The target was the TonB C-terminal domain-containing protein from Alistipes.

Target sequence: MKEDLPFVSAETLPRFQGQDLNGFRKWVQERIAPSKIVPGSGIPGRVVVSFVIDTTGRLTQIRILQSPDRSLSDEVVRVLKQSPRWEPGRQFDRKVPVKFCIPVDFRQRQQPTKQDRNRD

Starting nanobody binder, numbered sequentially along the chain: EVQLVESGGGQVETGGSLRLSCQASGSTSSIFFMAWFRQRPGKEREFVATIRISTGSTTYGSSVKGRFTISRDNAKSTVYLQMNSLKPEDTAVYYCYAFAEDYASWGQGTQVTVSS

Co-folded model of the target and the binder:
Amino acid sequence: MKEDLPFVSAETLPRFQGQDLNGFRKWVQERIAPSKIVPGSGIPGRVVVSFVIDTTGRLTQIRILQSPDRSLSDEVVRVLKQSPRWEPGRQFDRKVPVKFCIPVDFRQRQQPTKQDRNRD
Amino acid sequence: EVQLVESGGGQVETGGSLRLSCQASGSTSSIFFMAWFRQRPGKEREFVATIRISTGSTTYGSSVKGRFTISRDNAKSTVYLQMNSLKPEDTAVYYCYAFAEDYASWGQGTQVTVSS
Repeated sequence: MKEDLPFVSAETLPRFQGQDLNGFRKWVQERIAPSKIVPGSGIPGRVVVSFVIDTTGRLTQIRILQSPDRSLSDEVVRVLKQSPRWEPGRQFDRKVPVKFCIPVDFRQRQQPTKQDRNRD
Repeated sequence: EVQLVESGGGQVETGGSLRLSCQASGSTSSIFFMAWFRQRPGKEREFVATIRISTGSTTYGSSVKGRFTISRDNAKSTVYLQMNSLKPEDTAVYYCYAFAEDYASWGQGTQVTVSS
């Protein structure tokens, strides 16, 4: 069975608790567990994840597109799986699946240290 | 962007107490949580304590639970770590951390030394 490809744009985009995609991104960031921050992944980086809001409003088809470290992307996936239902997208009065992509930033900025300055 | 400045480190005897401060400045309204990490000699940085800004909810690493308390002062954008019943194994550089909308920030660290 071949499923329809999700839309990347629609007349009416899915809504998350009355909010747009950036509101959802903040909802995700609010739920990141602090104990999952891994200092060794201190290379500046972001997790980039795609997902589909299906015709019933469920968040599905989670795919990690970019990750500085598996522990961070696993945490993002965990939070995404907790998403309540969305209002689905619509095209020509039909509910349609819509694909989204969001970044979650774990980029680090440290104050200068002895190792970040001229070394003896 | 958010800058973090730690203070309050020093030397103390076993069983003693210290209070660390971390003052945040800049775009502080975008912070989701603040936390303390530490790096013991020869070890990787490890989680110590966190406070979630929206709720005030706190979480602690197992080695410090019951001895350390994280708190904050919203008026000054400052987070504190009260460290009681200190042990030599608490000797480390303590780092403040902020997780915000478009970035994470680390402070430069403050040394805590617990002598026998």

All structures and outcomes described here were computed predictions, not measurements.

The F32Y variant was compared with the starting design, and its predicted binding was far worse. Binder F32, in CDR1, had lain against target helix residues K26, Q29 and E30. With tyrosine, no reliable complex emerged, suggesting that the site could not accommodate an added hydroxyl.

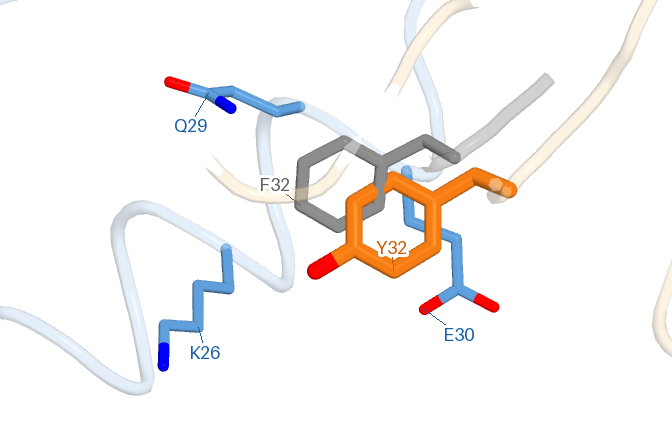
F32Y beside target K26, Q29 and E30, with the old side chain gray, the new one orange and target residues blue. The close-ups each come from a single predicted structure, whose polar contacts are dashed; the text counts only contacts that most of the models share.

The F99R mutant was expected to bind much less avidly than the starting design. In CDR3, F99 had rested on target Q29, I32 and F106. Arginine gave no dependable binding mode, probably because a flexible, charged chain suited this largely nonpolar patch poorly.

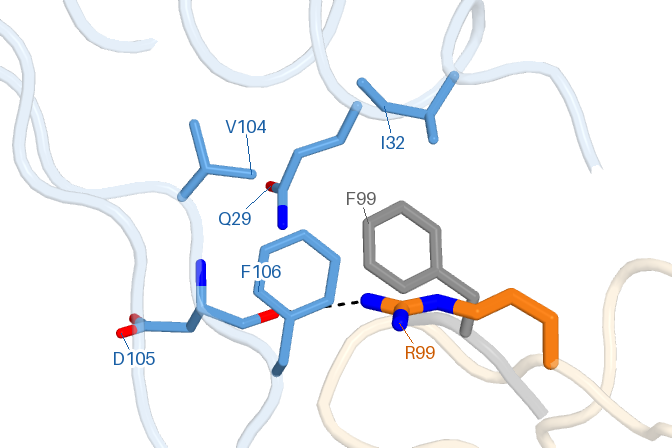
F99R with target Q29, I32 and F106.

When D102G was introduced, the modelled complex was far weaker. This CDR3 aspartate had formed a salt bridge with target R25, while lying near the like-charged target D105. Glycine removed both attraction and repulsion and may have loosened the loop; the binder could no longer be placed with confidence.

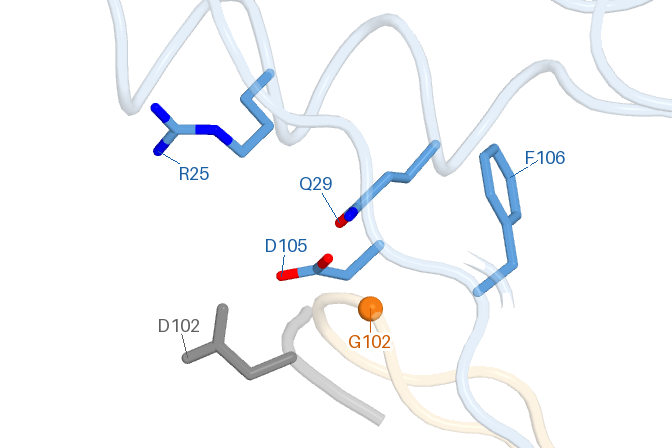
D102G with target R25, Q29 and D105.

For predicted binding, F32L was strongly detrimental. Leucine kept the position nonpolar but lacked the flat ring that had covered target K26, Q29 and E30. The binding mode became uncertain, so hydrophobicity alone appeared insufficient.

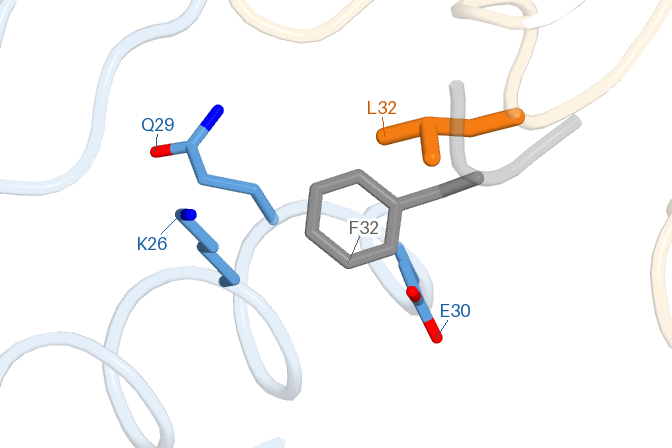
F32L with target K26, Q29 and E30.

The R52N variant was judged far worse in computed binding. From CDR2, R52 had hydrogen-bonded to the backbone of target E30 and I32. Asparagine can also donate hydrogen bonds but probably lacked the reach, and no credible complex formed.

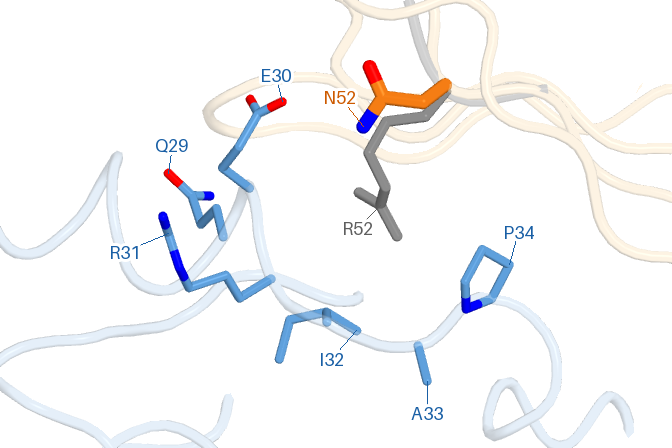
R52N, overlaid on the earlier design's pose, with target E30, I32 and P34.

The F99Y mutant was predicted to bind more avidly than the starting design. Tyrosine preserved the ring's contacts with target Q29, I32 and F106 and added hydrogen bonds to Q29 and the D105 backbone. These bonds plausibly outweighed the loss of the salt bridge between binder D102 and target R25. This variant became the working design.

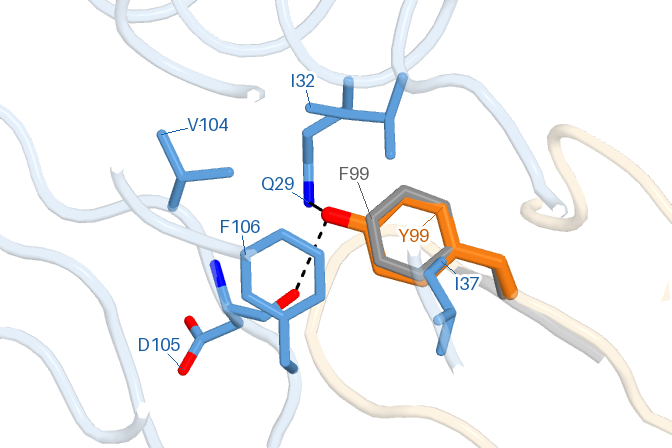
F99Y with target Q29, I32, D105 and F106.

When D102G was introduced into this new background, the predicted complex was far weaker and had no well-defined arrangement. Here the aspartate had lacked its salt bridge, and its only notable interaction was an unfavorable closeness to target D105. The contacts therefore did not explain its importance; a role in shaping CDR3 was one possibility.

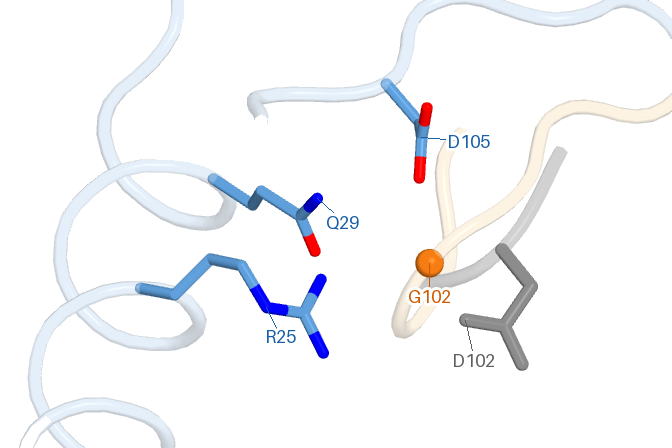
D102G with target R25, Q29 and D105.

For modelled binding, Y97W was detrimental. Binder Y97, at the base of CDR3, had touched target I37, and tryptophan reached P34 as well. However, binder Y99 lost contact with target F106, and binder E101 lost a backbone hydrogen bond to target R25. The larger ring seemed to win local contact by unsettling the loop.

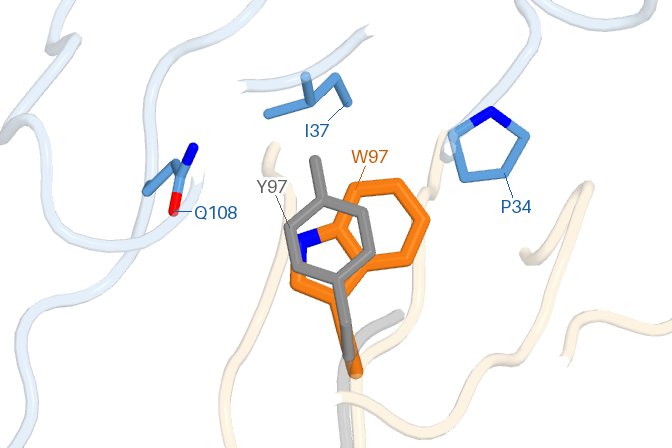
Y97W with target P34, I37 and Q108.

The Y103L variant was compared with the working design, and its computed binding was worse. Both side chains at this CDR3 position leaned on target R107. Target Q108 exchanged its contact with binder W106 for one with binder A104, and the bond from binder E101 to target R25 disappeared. An aromatic face may have supported the arginine better than a branched chain.

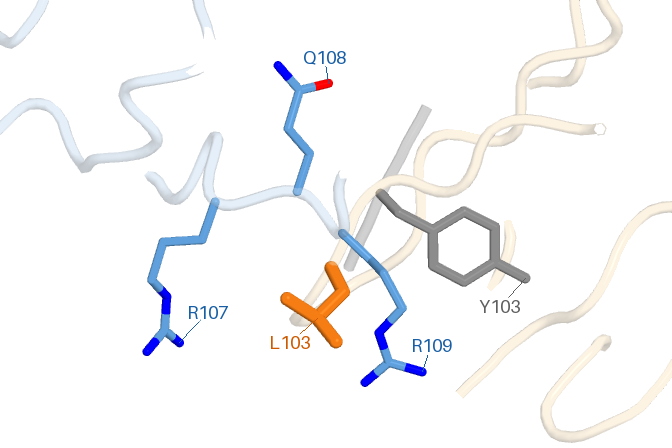
Y103L with target R107, Q108 and R109.

The R52P mutant was expected to bind less avidly than the working design. Arginine had bonded to the target E30 backbone, whereas proline made no lasting contact. Hydrogen bonds from binder S54 to target E30 and from binder E101 to target R25 also vanished. As with asparagine, a shorter residue apparently could not hold CDR2 against the helix.

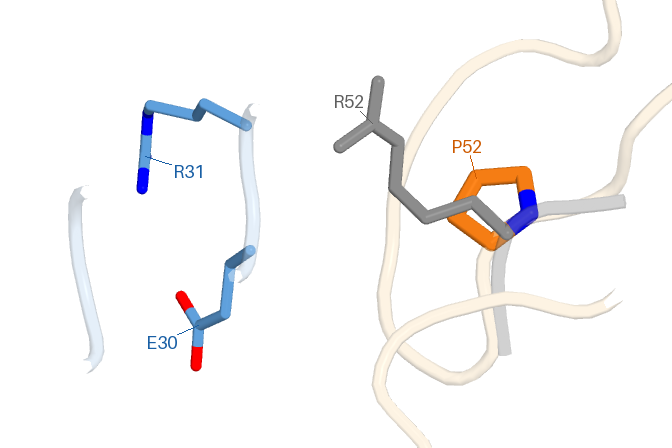
R52P with target E30 and R31.

When F32I was introduced, the predicted complex was much weaker. Isoleucine still met target Q29 and E30 but no longer reached K26. That loss alone seemed small for so large an effect, though the result agreed with leucine in suggesting a need for the ring's broad surface.

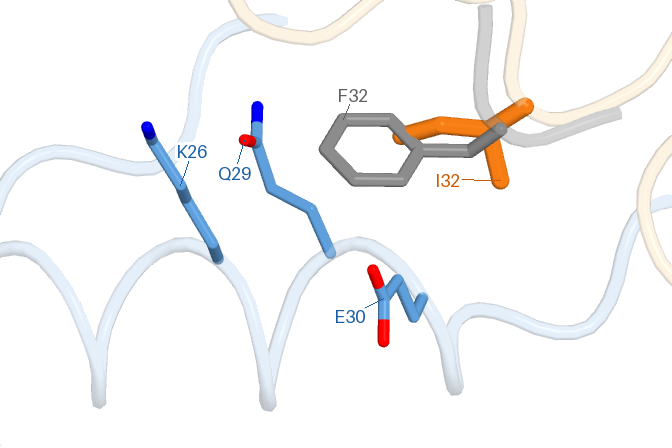
F32I with target K26, Q29 and E30.

For predicted binding, A104L was highly beneficial. This CDR3 alanine had engaged target R107 and R109 through backbone-to-backbone hydrogen bonds. Leucine kept the R107 bond, gave up the R109 bond and nestled against target I37 and F106, probably filling hydrophobic space that a methyl group could not.

The surrounding interface shifted too. Binder F33 gained contact with target I32, and binder A35 and F37 with target P34. Binder Y97 left target I37, while binder E101 lost its contact with target K26 and its backbone bond to R25. The working design now carried F99Y/A104L.

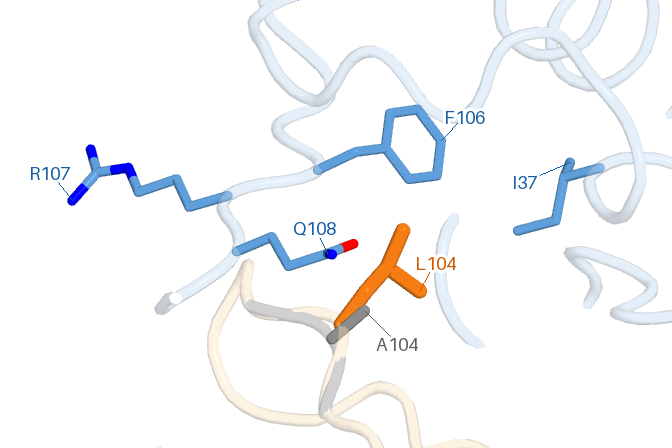
A104L with target I37, F106 and R107.

The Y99K variant was judged worse in modelled binding. Lysine retained the hydrogen bond to the target D105 backbone but lost the bond to Q29 and the packing against Q29, I32 and F106. Binder F33 moved from target I32 to I37, and binder A35 and F37 left target P34. New contacts from binder R45 to target P39 and G40 did not compensate. Together with the arginine result, this implied that position 99 needed a ring beneath its hydrogen-bond donor.

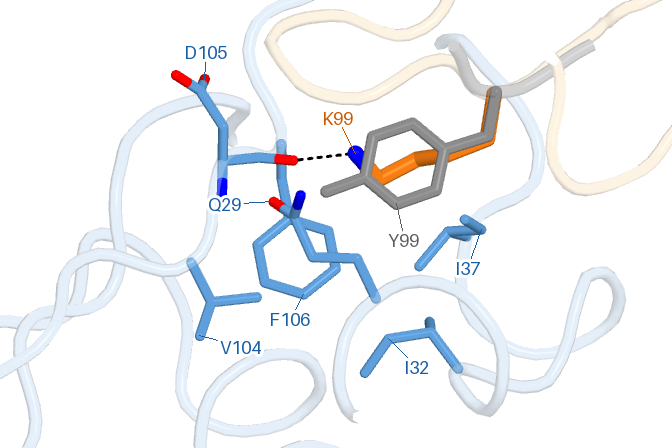
Y99K with target Q29, I32, D105 and F106.

The F32A mutant was predicted to bind far less avidly than the working design. Phenylalanine had covered target Q29 and E30, whereas alanine only grazed E30. Binder F33 lost target I32, and binder A35 and F37 lost target P34. Although binder V2 found target Q111 and binder Y97 made new interactions with the target P34 backbone and P39, the shift suggested that F32 had helped seat the whole interface.

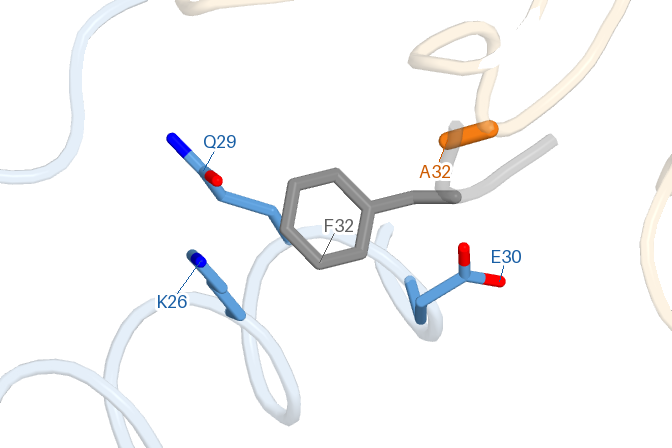
F32A with target K26, Q29 and E30.

When T50L was introduced, the computed complex was weaker. Both threonine and leucine at this CDR2 position touched target P34, but with leucine, binder A35 no longer did. The extra bulk may have crowded the proline out of a snug fit.

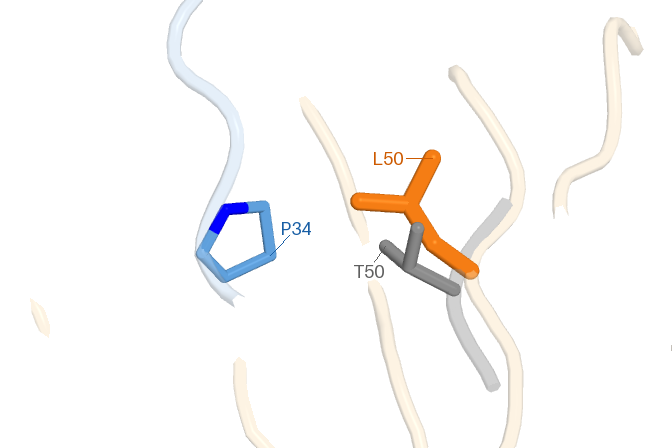
T50L with target P34.

For predicted binding, Y97D was severely detrimental. In the working design, Y97 lay against target P34 and V38. Aspartate left no trustworthy complex, presumably because a short, charged side chain could not cover these nonpolar residues and was costly to bury.

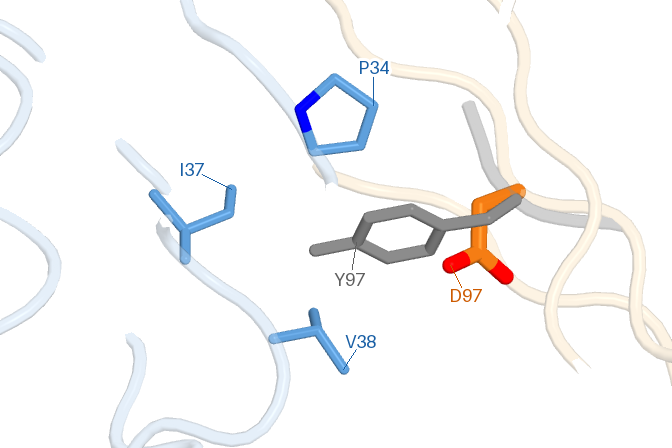
Y97D, overlaid on the earlier design's pose, with target P34, I37 and V38.

The F33L variant was compared with the working design, and its predicted binding was far worse. In CDR1, F33 had bridged target I32 and P34. With leucine the binder found no convincing placement, suggesting that a smaller, branched side chain could not span the same surface.

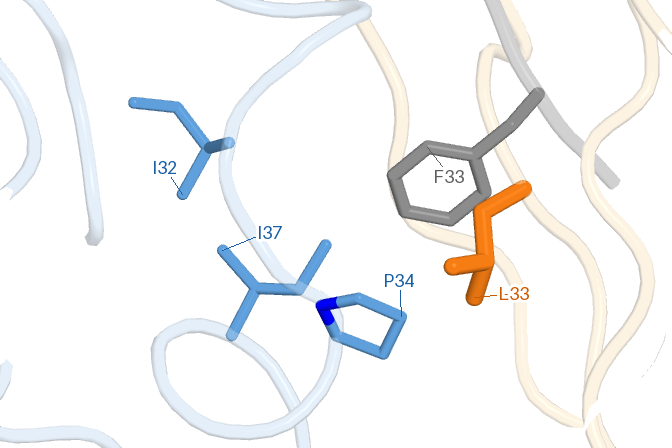
F33L with target I32, P34 and I37.

The best design overall was F99Y/A104L, predicted to bind far better than the starting nanobody and modelled with a confident interface.

Final sequence: EVQLVESGGGQVETGGSLRLSCQASGSTSSIFFMAWFRQRPGKEREFVATIRISTGSTTYGSSVKGRFTISRDNAKSTVYLQMNSLKPEDTAVYYCYAYAEDYLSWGQGTQVTVSS

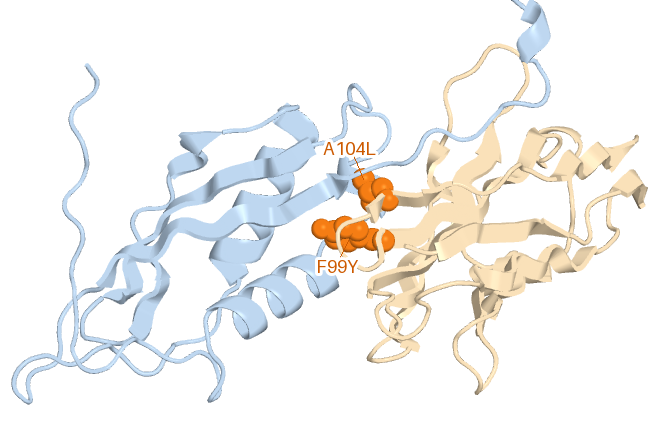
The whole final complex, with the target pale blue, the binder pale orange and the side chains changed from the start as orange spheres.

Taken together, the predictions favored a binder that covered the target's nonpolar I32, P34, I37 and F106 while hydrogen-bonding to nearby polar groups. Binder position 99 did best with tyrosine, whose ring met target I32 and F106 and whose hydroxyl allowed bonds to Q29 and the D105 backbone. Position 104 favored leucine over alanine, reaching target I37 and F106 while its backbone paired with R107.

The predictions also favored keeping the binder's other rings: F32 against target Q29 and E30, F33 against I32 and P34, Y97 against P34 and V38, and Y103 against R107 and R109. Binder T50 suited target P34 as a compact neighbor, and the long R52 suited target E30. Binder D102 was worth retaining despite the nearby target D105, and in the final model it again paired with target R25. The changes to avoid were aliphatic replacements for these rings, a hydroxyl at 32, charge at 97 or 99, extra bulk at 50 or 97, a shorter residue at 52, and glycine at 102.